Interviewer: The target is small ribosomal subunit protein bS18 from Candidatus Levybacteria bacterium: MKKKQFKRPARKISVPKECYFCKEEKEPWYSDVASLQKFVTDRGKIVGRLRNGLCARHQRRLTFAIKHARIIALMPYTQRD

The starting antibody, numbered sequentially along each chain, is: VH: QVQLQQSDAELVKPGASVKISCKASGYNFTQYYMHWAKQKPEQGLEWIGYIRIYDGDTKYNEKFKGKATLTADKSSSTAYMQLNSLTSEDSAVYFCKRGTDDHWGQGTTLTVSS VL: DIQMTQSPASLSVSVGETVTITCRASENGDNKIAWYQQKQGKSPQLLVYAASTLADGVPSRFSGSGSGTQYSLKINSLQSEDFGSYYCQHNYDGILTFGGGTRLEIK

Modelled complex:
Amino acid sequence: MKKKQFKRPARKISVPKECYFCKEEKEPWYSDVASLQKFVTDRGKIVGRLRNGLCARHQRRLTFAIKHARIIALMPYTQRD
Amino acid sequence: QVQLQQSDAELVKPGASVKISCKASGYNFTQYYMHWAKQKPEQGLEWIGYIRIYDGDTKYNEKFKGKATLTADKSSSTAYMQLNSLTSEDSAVYFCKRGTDDHWGQGTTLTVSS
Amino acid sequence: DIQMTQSPASLSVSVGETVTITCRASENGDNKIAWYQQKQGKSPQLLVYAASTLADGVPSRFSGSGSGTQYSLKINSLQSEDFGSYYCQHNYDGILTFGGGTRLEIK
Repeated sequence: MKKKQFKRPARKISVPKECYFCKEEKEPWYSDVASLQKFVTDRGKIVGRLRNGLCARHQRRLTFAIKHARIIALMPYTQRD
Repeated sequence: QVQLQQSDAELVKPGASVKISCKASGYNFTQYYMHWAKQKPEQGLEWIGYIRIYDGDTKYNEKFKGKATLTADKSSSTAYMQLNSLTSEDSAVYFCKRGTDDHWGQGTTLTVSS
Repeated sequence: DIQMTQSPASLSVSVGETVTITCRASENGDNKIAWYQQKQGKSPQLLVYAASTLADGVPSRFSGSGSGTQYSLKINSLQSEDFGSYYCQHNYDGILTFGGGTRLEIK
């Protein structure tokens, strides 16, 4: 519940200056759940590129990798509570 | 369990070419960049370049453009560095290194001698 | 290109002493600094990354610090296995730049 405990509504969302996968010198990959989890909400929704700072290539790769991980049950599908 | 196994030491004549290999195991080879570095005896490390395995994109230290060519074979999980027009200045130990983390090959010694 | 100036080039010290090795970046390094130890005939081994984060399995007598253009590796209470060469490394968009190295020898 990272974003629920003490959120200031007036704060502007800061976009990372550098694409995470470019910086880490690796590709989004379905088996690398620890990396993929950085880009889903606590409800399992994929964070959009305007908020995650990923380059267009890595955003597409991330989406593909997360969907692959869901299919083989390494990551949950979106939850609707 | 991540291993980078480099090819054996090479003794070659000036003017020849050599292709040094770096075989990866224990991880998804295609997921990471591969860097190459040079170390002459009693000297420091010098970056040669990288290859992004996923799509083959490369970046080179300007000093090594035309000297080194980086390639990879996804099917054998092996990265390659070819060095051309060898001179005694190319005598060194060459390392491959995975991405930003602590996985180095054991080094390949190249000796260029007449 | 960013240049990394590492000092000293060599040190002769005794077991139990405390050592500090520095790297100066020609421009802001953005804390993308790693420190490596290299034993003779071996590949480098990571000690510190992101300027100050200790790599797994590295003894706590090693520490990294710094920001901007000045970075340091400190070794408290040197052990006999700590002798060897040390290198800083900066990573700018996949471009690696190594410091010139520091040879740490037994006095």

Designer: Every structure and outcome here is a computer prediction, not an experimental measurement.

Interviewer: The first candidate is heavy N28L + Y33T + D55G. Asn28 rests against target Trp29, Tyr33 lies on target Glu25 with a hydrogen bond between their backbones, and Asp55 grazes target Arg57. What happens?

Designer: Computed binding goes down sharply. Leu28 and Thr33 keep those contacts, while Gly55 brushes target Arg61 and heavy Tyr54 loses its hydrogen bond to that arginine. The smaller side chain at 33 may cover less surface, but the edits can't be separated.

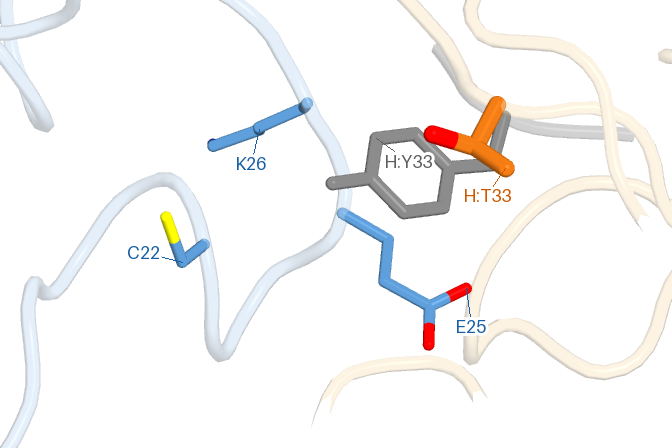
Heavy Y33T near target Cys22, Glu25 and Lys26, with the old side chain gray, the new one orange and the target blue. Throughout, dashed lines are the polar contacts of just the one model drawn; the text goes by what most predictions agree on, which may be fewer bonds.

Interviewer: What about heavy H35Y alone? His35 hydrogen-bonds to target Glu25.

Designer: It ranks far worse than the reference, our best design so far. Tyr35 still bonds to Glu25 and now presses against it, and heavy Thr100 adds a backbone hydrogen bond to it. The contacts don't explain the loss, though tyrosine may be too bulky here.

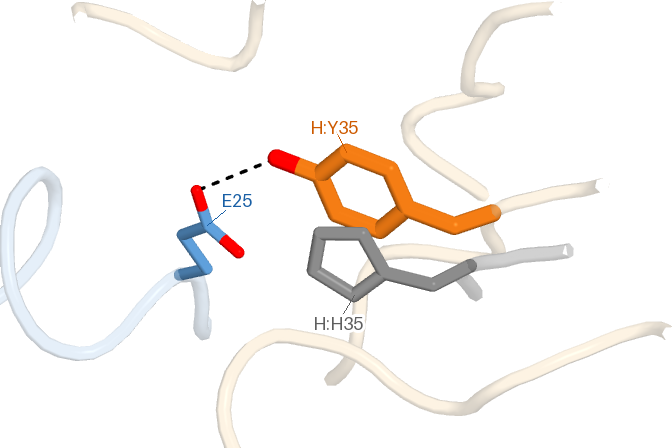
Heavy H35Y beside target Glu25.

Interviewer: Take heavy Q31N + T100D + light G94I. Gln31 hydrogen-bonds to target Glu27 and Asp32 and lies against Trp29. Thr100 sits against target Glu25, which Gly94 just reaches.

Designer: Predicted affinity decreases greatly, and the antibody has no reliable placement, so there are no new contacts to read. Putting aspartate beside a glutamate is one plausible cause.

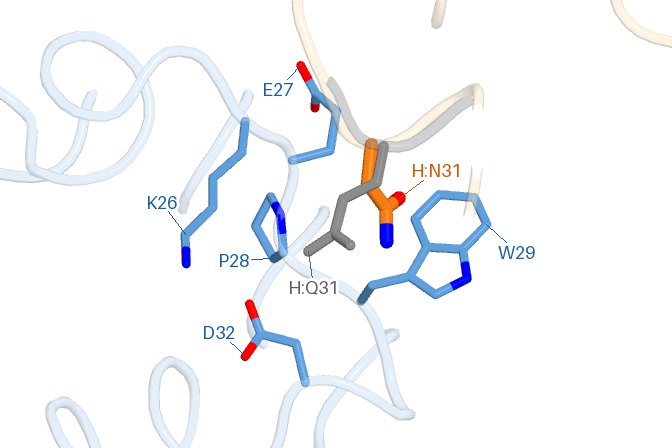
Heavy Q31N overlaid on the reference pose, near target Glu27, Trp29 and Asp32.

Interviewer: And heavy N28D, where the asparagine leans on target Trp29?

Designer: The ranking hardly moves. Asp28 keeps that contact and adds a hydrogen bond to Trp29, with no evident benefit. We keep the reference.

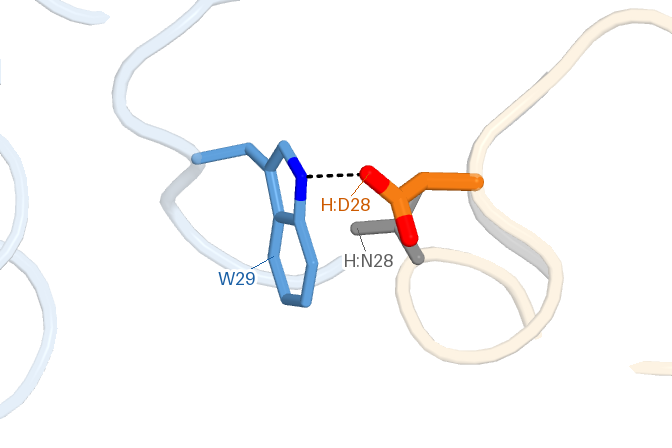
Heavy N28D at target Trp29, with the old binder overlaid on the new pose.

Interviewer: Heavy Y32V replaces a ring that lies against target Lys26. How does it fare?

Designer: Computed binding stays about level. Val32 only skims target Glu25 and Lys26, and light Asp30 comes near the similarly charged target Glu18. The ring seems dispensable, but the edit isn't kept.

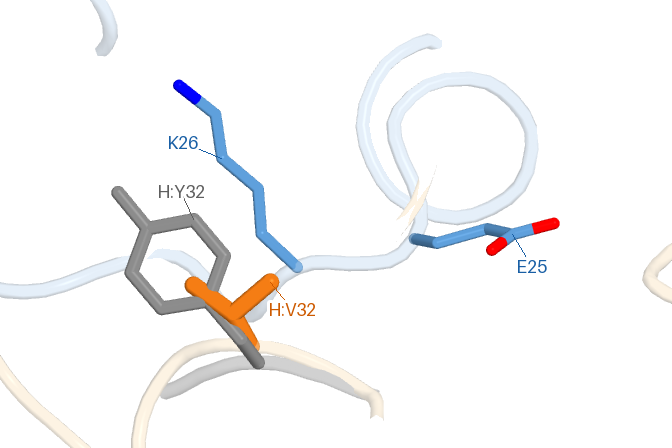
Heavy Y32V near target Glu25 and Lys26.

Interviewer: Next is heavy Y33F + D55W + G99D. Tyr33 holds target Glu25, Gly99 is just within reach of it, and Asp55 grazes target Arg57.

Designer: This ranks far worse, with no trustworthy pose. Asp99 could repel Glu25, although the lost hydroxyl at 33 or the bulk at 55 might also matter.

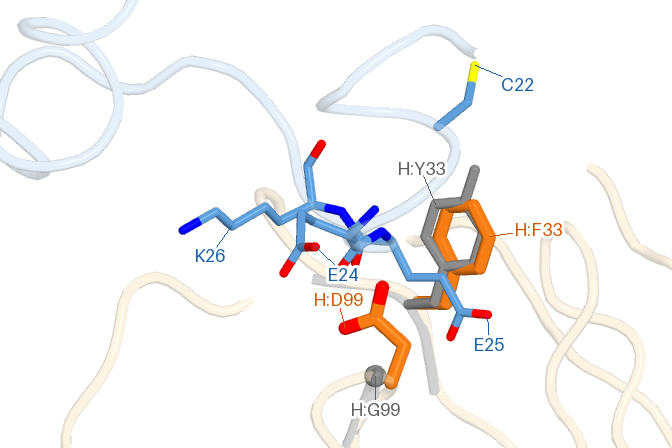
Heavy Y33F + G99D overlaid on the reference pose, near target Cys22, Glu24, Glu25 and Lys26.

Interviewer: How about heavy Y33H + R52E + light N91Y? Tyr33 and Asn91 both hydrogen-bond to target Glu25, and Arg52 sits near another positive charge, target Arg57.

Designer: Predicted affinity decreases. His33 keeps the Glu25 contacts, and heavy Glu52 and Asp55 form salt bridges with target Arg57 and Arg61, respectively. However, Glu52 also approaches target Glu27, Tyr91 has no stable contact, and heavy Tyr54 loses its bond to Arg61. Reversing the charge at 52 may simply trade one repulsion for another.

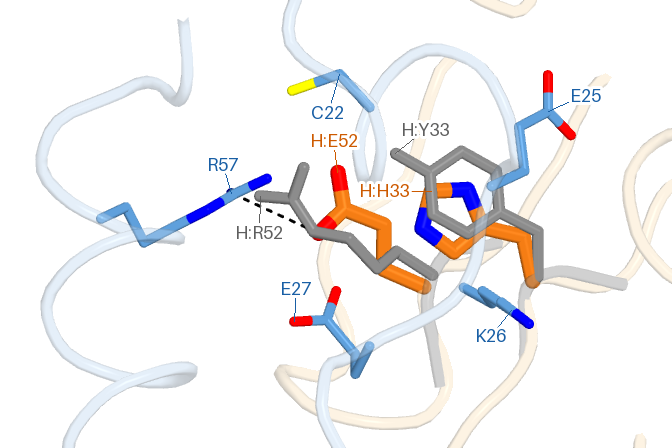
Heavy Y33H + R52E near target Glu25, Glu27 and Arg57.

Interviewer: What does heavy T100D do by itself? The threonine rests on target Glu25.

Designer: Computed binding goes down steeply. Asp100 loses that contact and only brushes target Glu24. These neighboring glutamates probably repel the new charge, which could also account for the earlier loss involving T100D.

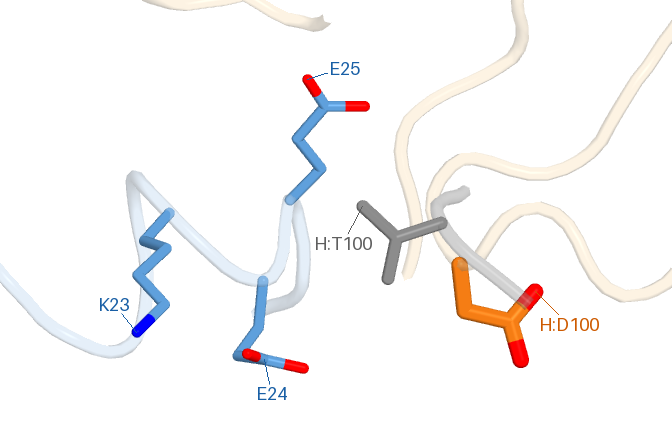
Heavy T100D near target Lys23, Glu24 and Glu25.

Interviewer: Consider heavy Y32W + Y33K + T100R. Tyr32 contacts target Lys26, while Tyr33 and Thr100 contact target Glu25.

Designer: The candidate ranks far worse. All three replacements keep those contacts, so the cause is unclear. Neither Lys33 nor Arg100 forms a salt bridge, despite the acids nearby.

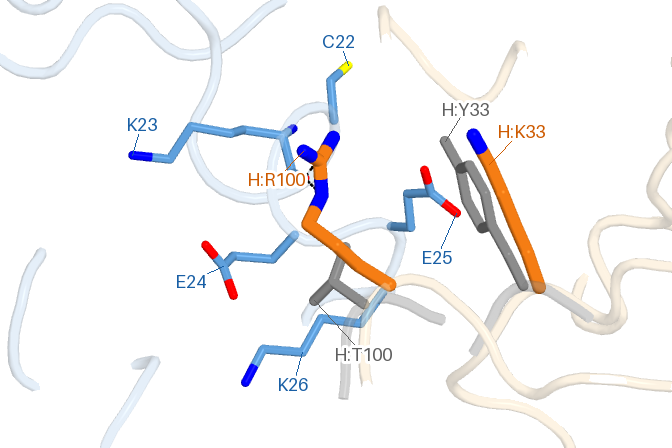
Heavy T100R + Y33K near target Glu24, Glu25 and Lys26.

Interviewer: Then heavy N28V + Y33D + D55I? The original residues meet target Trp29, Glu25 and, faintly, Arg57, in that order.

Designer: There is a large decrease in predicted affinity, and the binding position becomes uncertain. I suspect Asp33, which removes a ring and brings negative charge to Glu25, but it isn't tested alone.

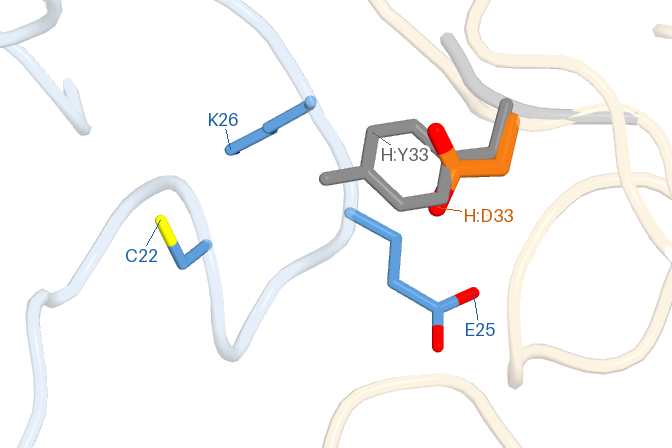
Heavy Y33D overlaid on the reference pose, near target Cys22, Glu25 and Lys26.

Interviewer: Now heavy T30A + Y33W + light D93E. Thr30 touches target Trp29, Tyr33 meets target Glu25 through ring and backbone, and Asp93 has no lasting target contact.

Designer: Computed binding goes up, and this becomes the reference. Ala30 and Trp33 retain the old contacts, and Glu93 makes no stable one. Tryptophan's broader ring may cover Glu25 better, but the gain belongs to the three edits together.

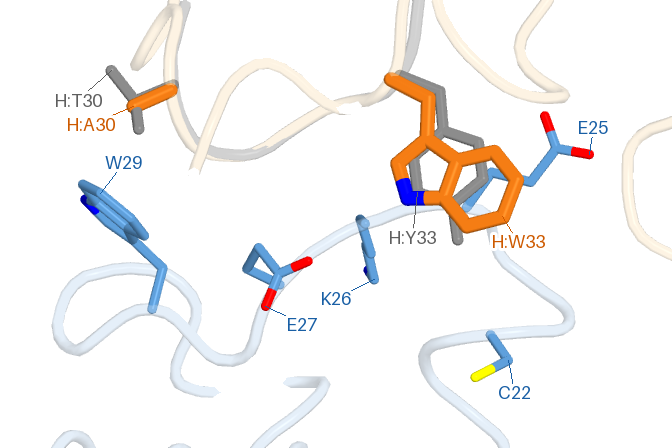
Heavy Y33W + T30A near target Cys22, Glu25, Glu27 and Trp29.

Interviewer: On that background, what about heavy R52N? Arg52 lies against target Arg57, positive against positive.

Designer: It ranks better and is carried forward. Asn52 hydrogen-bonds to target Glu27. Heavy Trp33 now bonds to Glu27 too and reaches target Cys22, while heavy Asp55 settles against target Arg61. Heavy Gln31 gives up some Glu27 contact. A neutral amide probably suits this spot between opposite charges, since arginine and glutamate each face a like charge there.

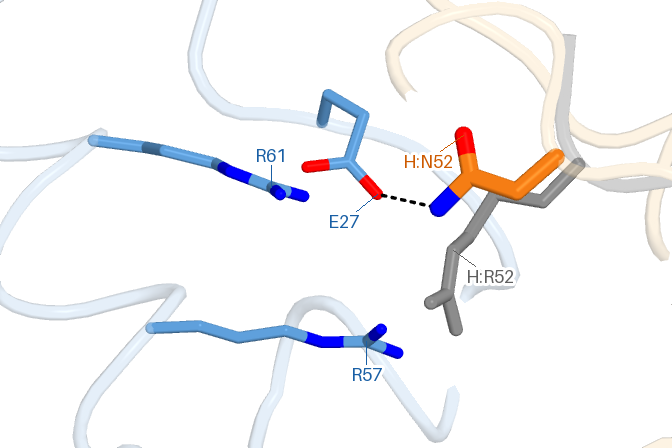
Heavy R52N near target Glu27, Arg57 and Arg61.

Interviewer: Heavy G99K adds a side chain where glycine scarcely meets target Glu25. What follows?

Designer: Predicted affinity is essentially unchanged, so the reference stands. Lys99 lies along Glu25 and bonds to the backbone of target Lys23, and heavy Gln31 regains its Glu27 contacts. Confining a flexible, charged side chain may offset those gains.

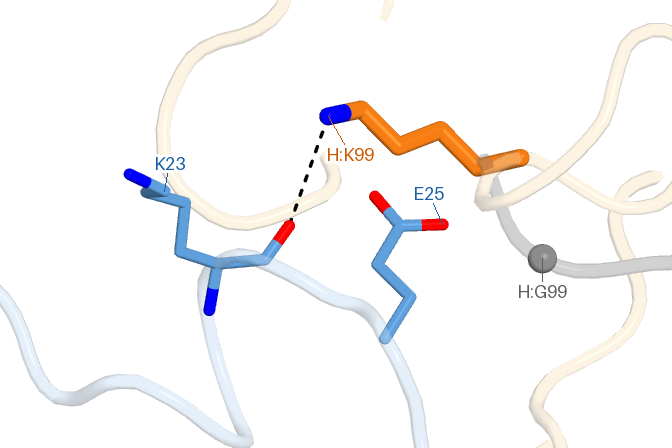
Heavy G99K near target Lys23 and Glu25.

Interviewer: And heavy N28V alone, at the contact with target Trp29?

Designer: It ranks about the same and isn't kept. Val28 also rests on Trp29, and heavy Gln31 recovers a bond to the backbone of target Glu27. Position 28 appears tolerant, so the earlier loss involving N28V probably came from the accompanying edits.

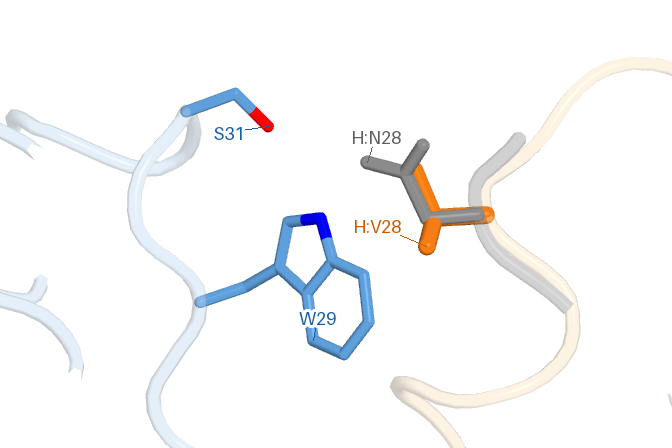
Heavy N28V near target Trp29 and Ser31.

Interviewer: What of heavy N28K + W33L + D55W? Asn28 touches target Trp29, and Trp33 engages target Cys22, Glu25 and Glu27. Asp55 by now forms salt bridges with target Arg57 and Arg61.

Designer: Computed binding goes down. Lys28 stays on Trp29, but Leu33 keeps only the Glu25 contacts. Trp55 lies against both arginines and bonds to Glu27, without the salt bridges. Losing either the ring at 33 or the charge at 55 could be responsible.

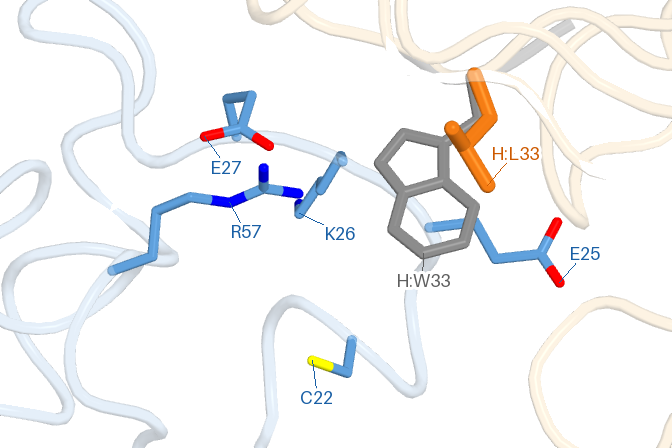
Heavy W33L near target Cys22, Glu25 and Glu27.

Interviewer: Take heavy N28D + light L54R + N91D. Asn28 rests on target Trp29, Leu54 has no regular target contact, and Asn91 hydrogen-bonds to target Glu25.

Designer: Predicted affinity increases, making this the new reference. Asp28 adds a hydrogen bond to Trp29, Arg54 makes no stable contact, and light Glu93 now meets target Glu18. Yet Asp91 trades its hydrogen bond for a like-charge approach to Glu25, and heavy Gln31 loses its bond to target Asp32. N28D alone was neutral earlier, and these contacts leave the gain unexplained.

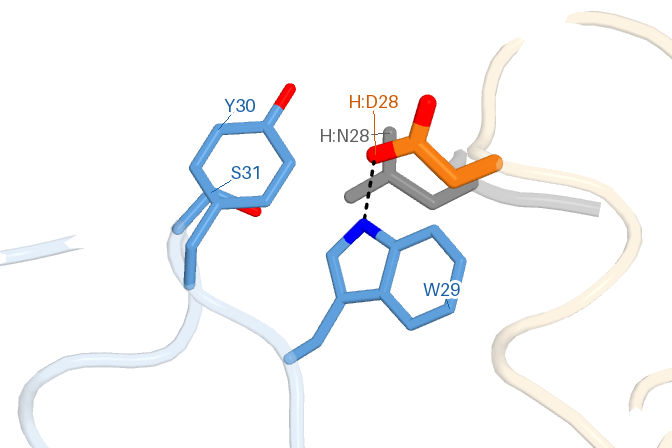
Heavy N28D near target Trp29, Tyr30 and Ser31.

Interviewer: Which design comes out best overall?

Designer: That one, carrying heavy N28D + T30A + Y33W + R52N and light L54R + N91D + D93E. It ranks far better than the start, with a confidently predicted interface: VH: QVQLQQSDAELVKPGASVKISCKASGYDFAQYWMHWAKQKPEQGLEWIGYINIYDGDTKYNEKFKGKATLTADKSSSTAYMQLNSLTSEDSAVYFCKRGTDDHWGQGTTLTVSS VL: DIQMTQSPASLSVSVGETVTITCRASENGDNKIAWYQQKQGKSPQLLVYAASTRADGVPSRFSGSGSGTQYSLKINSLQSEDFGSYYCQHDYEGILTFGGGTRLEIK

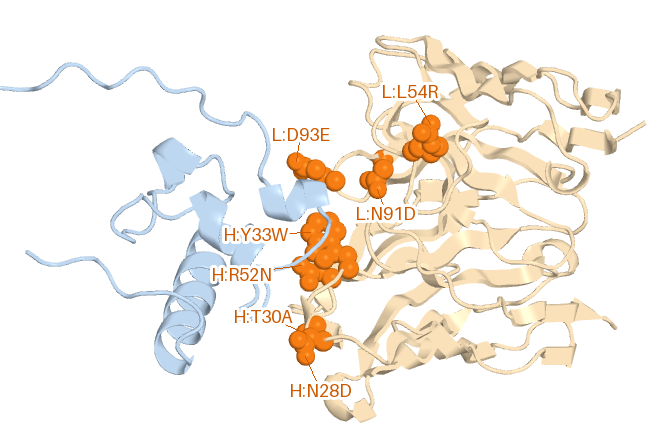
The final complex, with the target pale blue, the binder pale orange and side chains that differ from the start as orange spheres.

Interviewer: So what does this target want from a binder?

Designer: The predictions favor a close fit along the target loop from Glu25 to Trp29. Heavy 31 and 33 pair with its backbone, and the best designs have tryptophan at 33, reaching target Cys22, Glu25 and Glu27. Beside Glu25, they favor heavy His35 over tyrosine and heavy Thr100 over aspartate.

Heavy 52 does best as a neutral hydrogen-bonding residue. Heavy Tyr54 covers target Glu27, Trp29 and Arg61, while heavy Asp55 and Asp57 complement the target's arginines and light Lys32 pairs with target Glu18. Heavy 28, 32 and 99 have some latitude.

Avoid arginine at heavy 52 and an acid at heavy 100, and be wary of shrinking heavy 33, though that evidence comes only from combined edits. Charge needs judging position by position, since the best design tolerates light Asp91 near Glu25, and an extra contact alone often brings no predicted gain.